Recognition of a phage tail protein by an antibody Fv

The target, an Enterobacterales phage tail protein or one domain of it: MSRIVLTIDQIRSLASFAEGEGQPAYIITHGTVPAFEADDGSVTPEYTGLIVYSESEQGGVLELADQ

The starting Fv: VH: QVQLVQSGAEVKKPGSSVKVSCKASGYGATRREIHWVRQAPGQGLEWMGWILIFKNLLQYNEKFKGRVTITADKSTSTAYMELSSLRSEDTAVYYCARADDGSLYWGQGTTVTVSS VL: DIQMTQSPSSLSASVGDRVTITCKASQNIDDDLAWYQQKPGKAPKSLISSASTLQSGVPSRFSGSGSGTDFTLTISSLQPEDFATYFCQQYFSETPTFGQGTKVEIK

Co-folded model of the target and the binder:
């Protein structure tokens, strides 16, 4: 894998997410989170970019977007 | 060990679509990327994309984005690859393969033939 | 995309020969390289990962070496069952790519 460059805001988001989930390790990779339609009909759009997740089935996926 | 079993061979007309299935079985079968790779007759291997079933995360090869749709059914541990607007050059064996420490472990392949 | 170039494209050898196949990456891929064996009509089979790590069940006559851009697969004593096509693959980048293959034929 080539270098990953993170902004300070991305590092803060990653740290907050990791502390909130409390898992021992996280994967950072490039990928796509498909669009999702909530029960109220609102649509979360597709995201492609850096993502973070753990091996936990209970854990979520962080969209590590640049702000 | 994880096993990958793919759906059977298909013959398709140009302009149609094909959807190939890949059932992953074994402990942890959904916990690593399932890649889709194709091989035209007498040709090399061409990566199409991957899905991580347990998180529903994907990646597409830009070459195929717009024509390929990769999905999964988590309850059956099955990944799907659908290729639309088929042309004769899409005739190939389509493989699913599970990544483990970067290396790929392959299903048996699904032959798709596109002819008029 | 990272281009993977294999040499030779084909070779003929006798049982017992030492066979060497090379794979060159268009940029540094560290040791994120795998080797596969494919027999006619069959799916590829993983031989080596991380440039040099022999996969479970693969005979010890297979070995891999290299890092950076230049990689080698060696079969120390070719056996009849080694007649196949061999592919390298990089998994350093977000878009995996494969070499074009090397066909090993029995003389």
């Amino acid at each position: 894998m080539s270098r990953i460059v993170l902004t300070i805001d991305q590092i803060r988001s990653l740290a907050s997410f990791a502390e909130g989930e409390g898992q021992p390790a996280y994967i950072i990779t490039h990928g796509t989170v498909p669009a999702f339609e909530a029960d109220d009909g609102s649509v979360t759009p597709e995201y492609t970019g850096l993502i973070v997740y753990s091996e936990s089935e209970q854990g979520g996926v962080l969209e590590l977007a640049d702000q | 060990q994880v096993q990958l079993v793919q759906s059977g061979a298909e013959v398709k007309k140009p302009g149609s679509s094909v959807k190939v299935s890949c059932k992953a079985s074994g402990y942890g079968a959904t916990r690593r990327e399932i890649h889709w790779v194709r091989q035209a007759p007498g040709q090399g291997l061409e990566w199409m994309g991957w899905i991580l079933i347990f998180k529903n995360l994907l990646q597409y090869n830009e070459k195929f984005k717009g024509r390929v749709t990769i999905t999964a059914d988590k309850s059956t541990s099955t990944a799907y690859m659908e290729l639309s607007s088929l042309r004769s050059e899409d005739t190939a064996v389509y493989y699913c393969a599970r990544a483990d420490d970067g290396s790929l472990y392959w299903g048996q392949g699904t032959t798709v033939t596109v002819s008029s | 995309d990272i281009q993977m170039t294999q040499s030779p494209s084909s070779l003929s050898a006798s049982v017992g020969d030492r066979v060497t196949i090379t794979c060159k990456a268009s940029q540094n891929i560290d040791d994120d390289l795998a080797w596969y064996q494919q027999k006619p009509g069959k799916a590829p089979k993983s031989l080596i990962s991380s440039a040099s790590t022999l996969q479970s069940g693969v005979p010890s006559r297979f070995s891999g070496s290299g890092s950076g851009t230049d990689f080698t697969l060696t079969i120390s004593s070719l056996q009849p069952e080694d007649f196949a096509t061999y592919f390298c693959q990089q998994y350093f980048s977000e878009t995996p790519t494969f070499g074009q293959g090397t066909k090993v034929e029995i003389k």

The site comprised target strand residues T29 to T32, I51 and Y53, neighboring loops and the N-terminus. The heavy chain (HC) met I51, Y53 and V61 through CDR-H2, and the acidic E55 and E57 through CDR-H1. The light chain (LC) reached M1, S2 and H30. Binder residues are marked HC or LC and numbered sequentially along each chain; unmarked residues are the target's. All structures and binding outcomes here were computed, and none was measured. The starting Fv served as the first working design.

1. HC E33Q+L58N altered a glutamate that grazed Y53 and a leucine that lay against T32 and P34, its backbone hydrogen-bonded to that of T32. Predicted affinity fell. No reliable pose emerged, so lost nonpolar contact was only a possible cause.

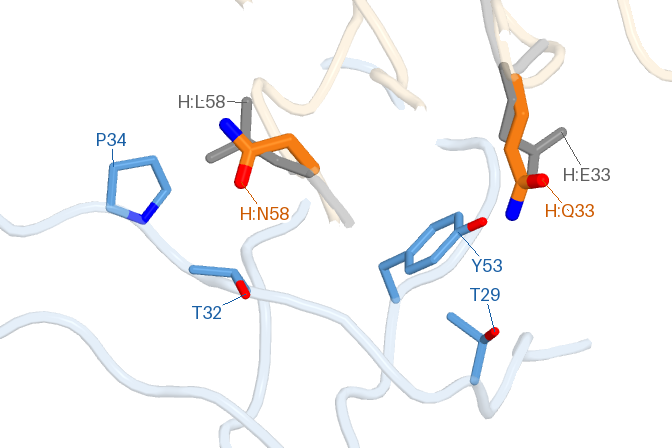
HC E33Q+L58N is shown with old side chains in gray, new ones in orange, and target T29, T32, P34 and Y53 in blue. The close-ups each come from a single predicted structure, whose polar contacts are dashed; the description keeps to bonds found in a majority of the models.

2. LC F92Y added a hydroxyl to a ring touching M1 and S2. The mutation was predicted to be tolerated, but was not kept. Tyrosine retained only M1, suggesting that the S2 contact mattered little.

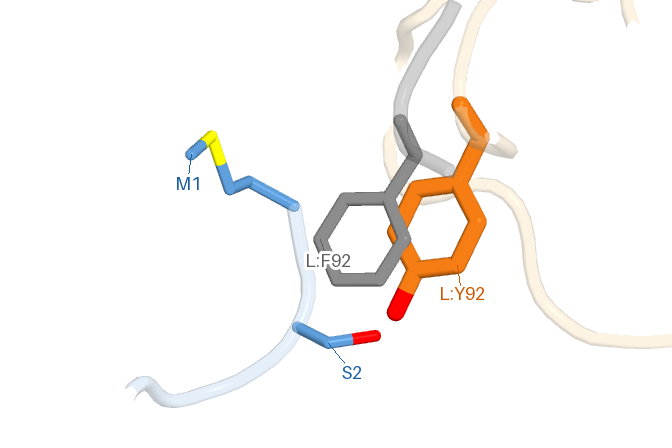
LC F92Y is shown beside target M1 and S2.

3. HC L58P + LC F92P put prolines at the backbone partner of T32 and at the ring touching M1 and S2. The pair was expected to hurt, and gave no dependable pose. Proline lacks an amide hydrogen and restricts the backbone, which could have disturbed either loop.

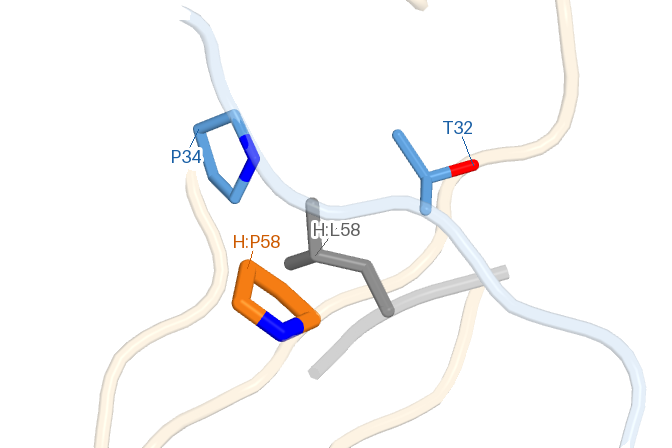
HC L58P appears with target T32 and P34.

4. HC F54R+N56S replaced a ring resting against E55 and an asparagine skimming T32 and P34. The result was a predicted loss. The pose was uncertain, leaving it unexplained why added positive charge near an acidic loop brought no benefit.

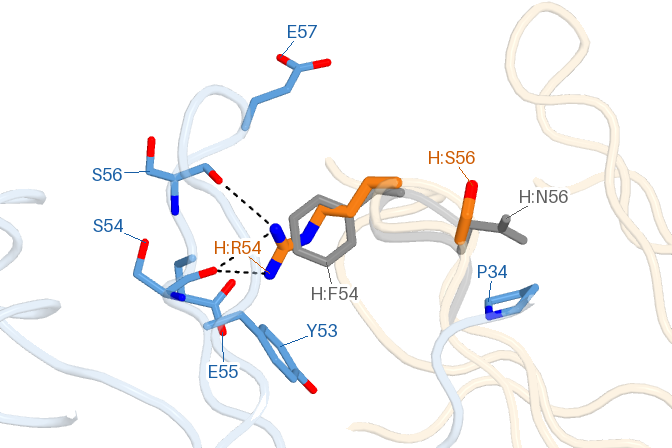
HC F54R+N56S is drawn with target P34 and Y53 through E57.

5. HC E33D+L52D changed two neighbors of Y53, the first marginal and the second in close contact. This was predicted to impair binding. No convincing complex formed, perhaps because a carboxylate beside the aromatic ring was costly to desolvate.

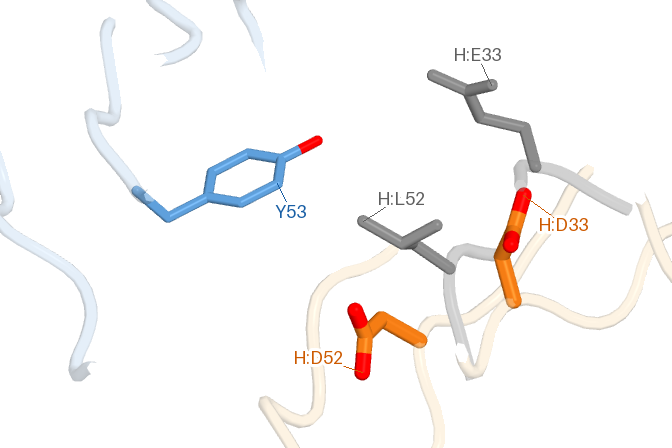
HC E33D+L52D is shown near target Y53.

6. HC F54K+K55A removed the ring against E55 and a lysine that touched Y53 and V61 while hydrogen-bonding to the backbone of S56 and G59. Predicted affinity fell, with no trustworthy pose. Alanine could not have filled the lysine's dual role, although either mutation might have been responsible.

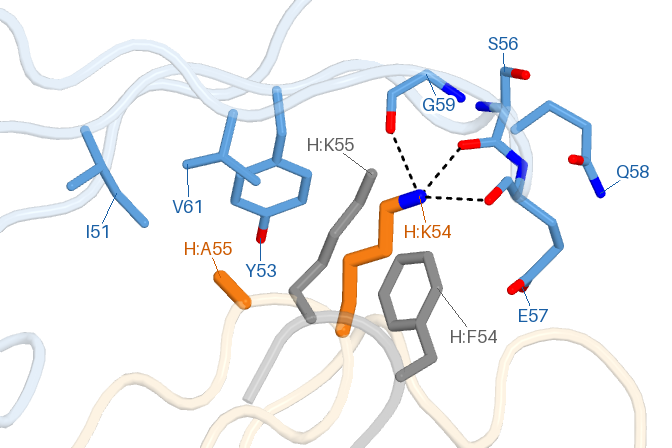
HC F54K+K55A appears among target I51, Y53, S56 through G59, and V61.

7. LC D32P+F92I replaced an aspartate bonded to the M1 backbone and the ring touching M1 and S2. Predicted affinity held level, and the working design stood. Proline made no lasting contact and isoleucine kept only M1, so the N-terminal contacts seemed forgiving.

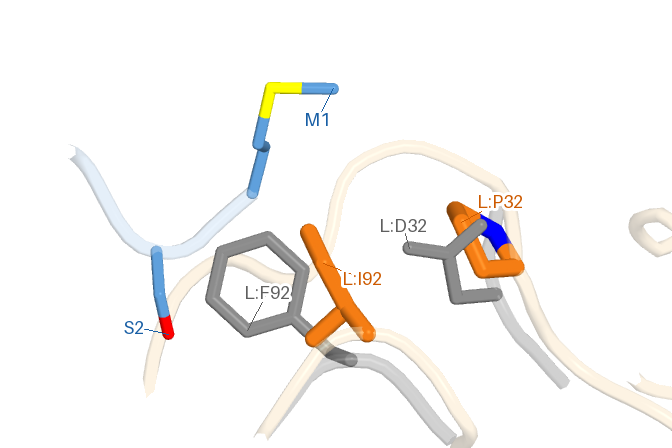
LC D32P+F92I is shown with target M1 and S2.

8. HC L57I reshaped a side chain nestled against V33, I51, Y53 and V61. It was predicted to be advantageous and entered the working design. Isoleucine kept all but V33. LC E94 gained a hydrogen bond to T29, while LC D32 lost its bond to M1 and LC F92 left S2. Beta branching may have fitted this hydrophobic patch better.

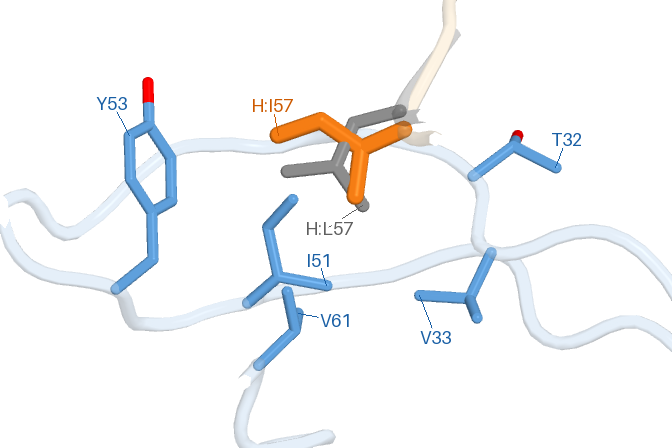
HC L57I is drawn with target T32, V33, I51, Y53 and V61.

9. HC L52R + LC F92W enlarged the residues touching Y53 and M1, respectively. A large predicted loss followed, without a credible pose. As with aspartate, charge at HC 52 was a plausible but unisolated cause.

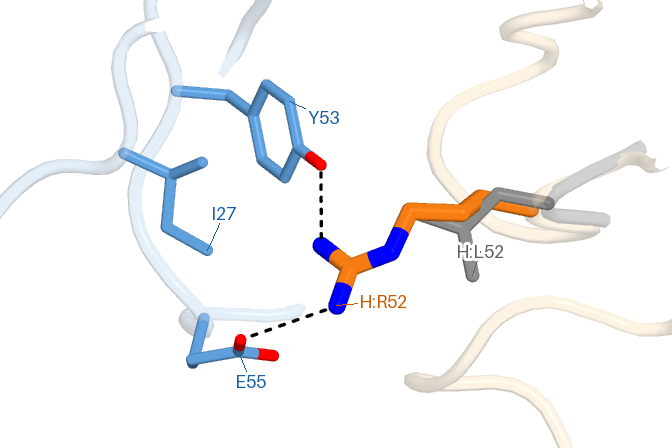
HC L52R appears beside target I27, Y53 and E55.

10. HC R31K+I57L exchanged an arginine bonded to the E55 backbone and salt-bridged to E57, and restored leucine against I51, Y53 and V61. The mutant was predicted to be neutral and was set aside. Lysine preserved both polar interactions, leucine regained V33, and the LC contact shifts of mutant 8 reversed. Lysine may have offset the weaker fit of leucine.

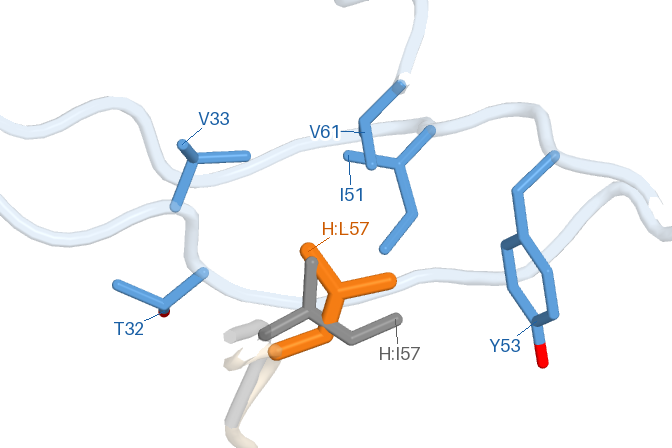
HC I57L is shown with target T32, V33, I51, Y53 and V61.

11. HC L52I + LC E94N changed the leucine against Y53 and the glutamate bonded to T29. Predicted affinity rose, and both were carried forward. Isoleucine only brushed Y53, whereas asparagine kept the T29 bond and added one to the H30 backbone. The shorter, neutral amide may have suited that strand, though its effect was not separated.

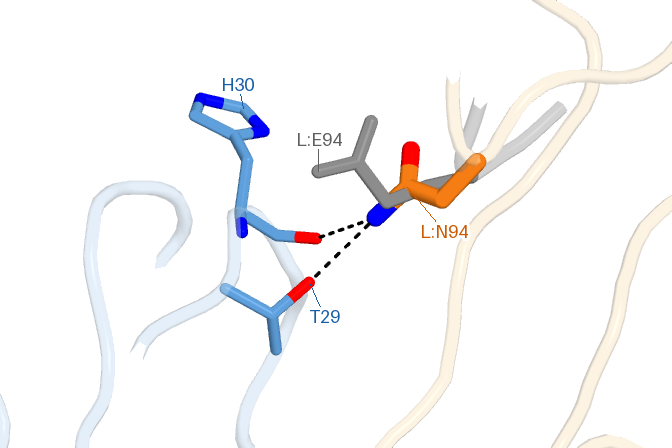
LC E94N is drawn beside target T29 and H30.

12. HC R31K + LC D32E replaced the arginine engaging E55 and E57 and lengthened an aspartate that scarcely reached M1. The pair was expected to help and joined the working design. Lysine kept the hydrogen bond and salt bridge, and glutamate remained marginal, so the contacts did not explain the gain.

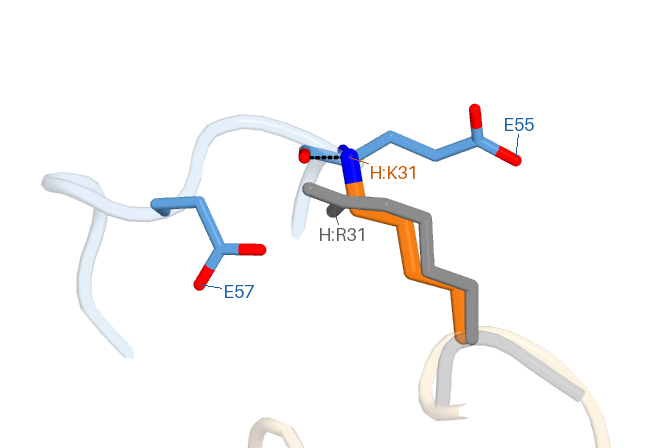
HC R31K appears with target E55 and E57.

13. HC L58I + LC F92W altered the leucine at T32 and P34 and the ring against M1. Both were predicted to be tolerated together, and neither was adopted. Isoleucine kept P34 and the backbone bond to T32, and tryptophan kept M1. This tolerance of tryptophan pointed to HC L52R as the likelier problem in mutant 9.

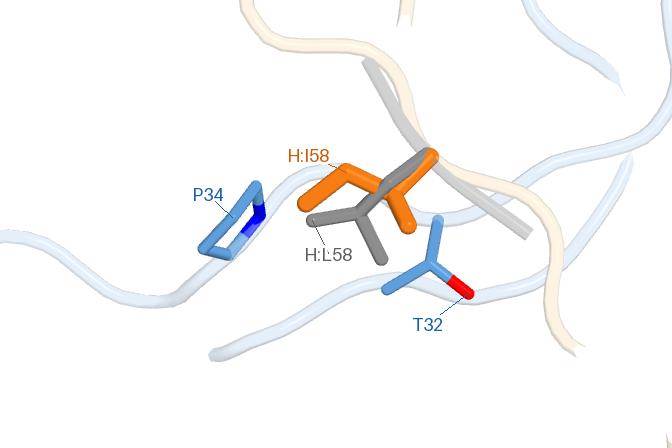
HC L58I is shown beside target T32 and P34.

14. HC I57Y introduced an aromatic ring where isoleucine met I51, Y53 and V61. Predicted affinity fell sharply. Tyrosine touched all three and V33, but HC K55 lost Y53 and V61, and HC L58 lost P34. Despite new contacts elsewhere, the ring probably crowded its neighbors off the surface.

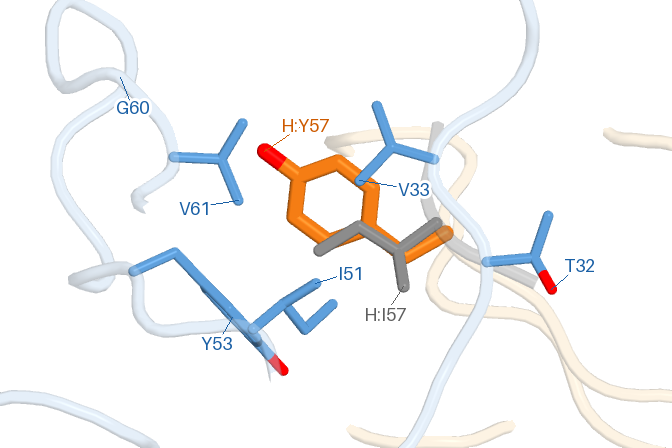
HC I57Y is drawn among target T32, V33, I51, Y53, G60 and V61.

15. HC I52Y+N56T changed two residues in faint contact, one with Y53 and the other with T32 through P34. The mutant was predicted to be severely damaging. Tyrosine lay against Y53 and hydrogen-bonded to E55, and threonine met P34. However, HC K31 lost its E55 bond, HC F54 lost Y53 and HC L58 lost P34, suggesting that the newcomers displaced better partners.

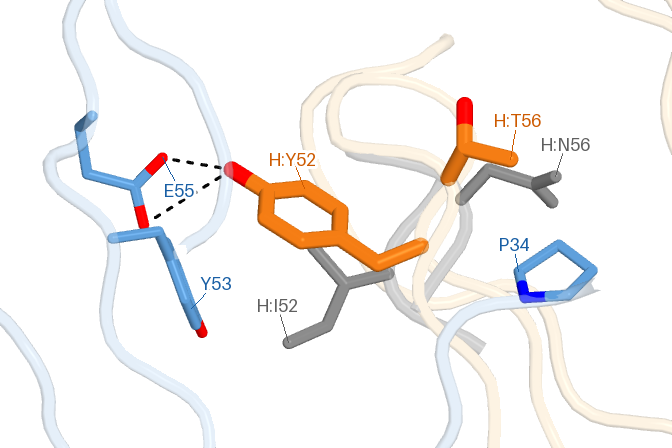
HC I52Y+N56T appears with target P34, Y53 and E55.

16. HC Q59S shortened a glutamine hydrogen-bonded to H30. It brought a predicted gain and was retained. Serine made no persistent contact. LC N94 traded its hydrogen bonds for packing against H30, LC E32 settled against M1, and HC L58 lost its packing with T32. The smaller residue may have let the LC sit more comfortably.

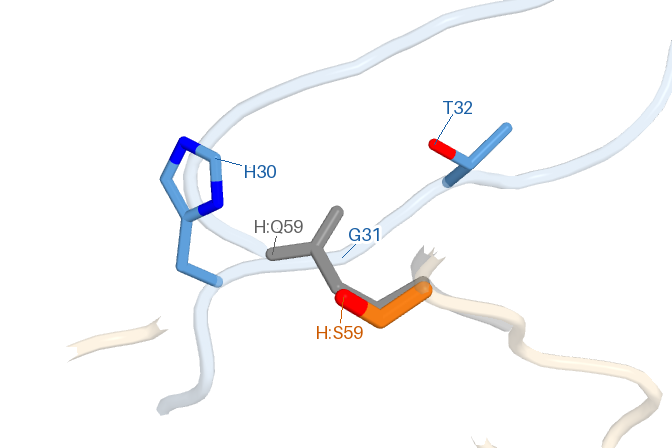
HC Q59S is shown near target H30, G31 and T32.

17. HC I52L+S59Q reverted an isoleucine now resting on Y53 and the serine that lacked a steady partner. This was predicted to impair binding greatly. Leucine still met Y53 and glutamine bonded to the H30 backbone, but HC F54 left Y53 and the new LC packing disappeared. Given mutant 16, glutamine probably explained part of the loss, and leucine may have deepened it.

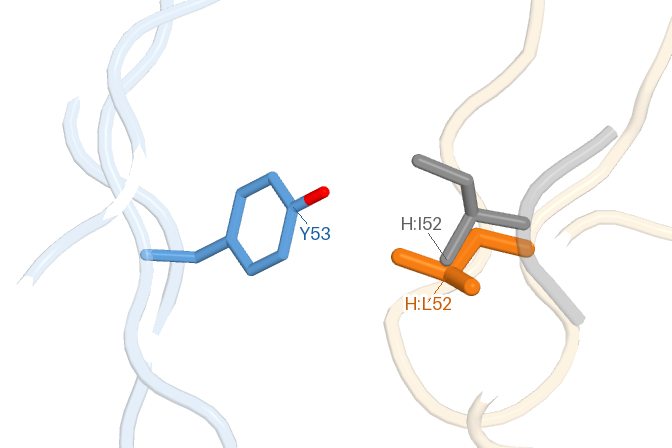
HC I52L is drawn beside target Y53.

18. HC I57T placed a smaller, polar residue at the contact with I51, Y53 and V61. The predicted loss was large. Threonine kept I51 and V61 but lost Y53, while LC F92 gained a backbone bond to M1. Beta branching was apparently insufficient without nonpolar bulk.

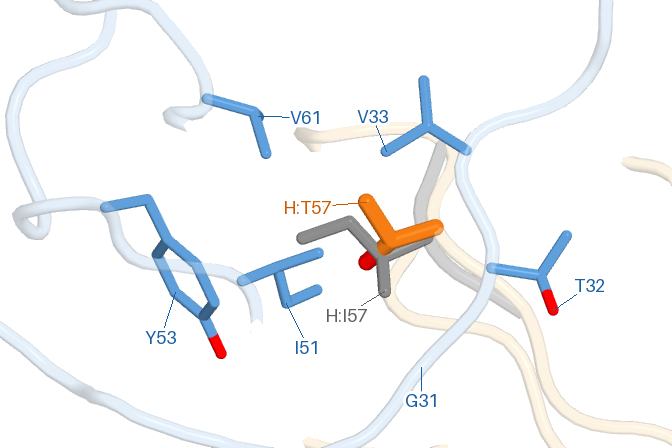
HC I57T appears among target G31, T32, V33, I51, Y53 and V61.

The best design was mutant 16, carrying HC R31K+L52I+L57I+Q59S and LC D32E+E94N. Its predicted binding far exceeded that of the start, and its interface was modelled with confidence.

Its sequence: VH: QVQLVQSGAEVKKPGSSVKVSCKASGYGATKREIHWVRQAPGQGLEWMGWIIIFKNILSYNEKFKGRVTITADKSTSTAYMELSSLRSEDTAVYYCARADDGSLYWGQGTTVTVSS VL: DIQMTQSPSSLSASVGDRVTITCKASQNIDDELAWYQQKPGKAPKSLISSASTLQSGVPSRFSGSGSGTDFTLTISSLQPEDFATYFCQQYFSNTPTFGQGTKVEIK

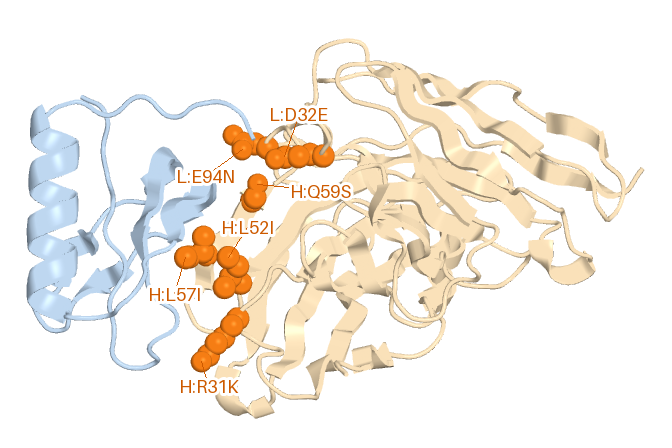
The final complex is shown with the target in pale blue, the binder in pale orange and side chains that differ from the start as orange spheres.

The predictions favored an interface centered on CDR-H2. Against I51, Y53 and V61, HC 57 needed a medium-sized nonpolar side chain, with isoleucine the best tried. Around it sat isoleucine at HC 52, phenylalanine at HC 54, lysine at HC 55 reaching the backbone of S56 and G59, and leucine or isoleucine at HC 58 pairing with the T32 backbone, although these preferences rested on double mutants. Small serine was favored over glutamine at HC 59. In the final model, HC K31 bonded to the E55 backbone, framework HC K74 formed a salt bridge with E57, and LC N94 met H30. Beside M1, LC 92 accepted several large, mostly nonpolar residues.

The predictions disfavored tyrosine or threonine at HC 57, along with mutants that put charge or a ring at HC 52, a basic residue at HC 54, or proline or asparagine at HC 58. Added contacts brought no predicted benefit where they displaced neighboring CDR-H2 residues from Y53 and P34.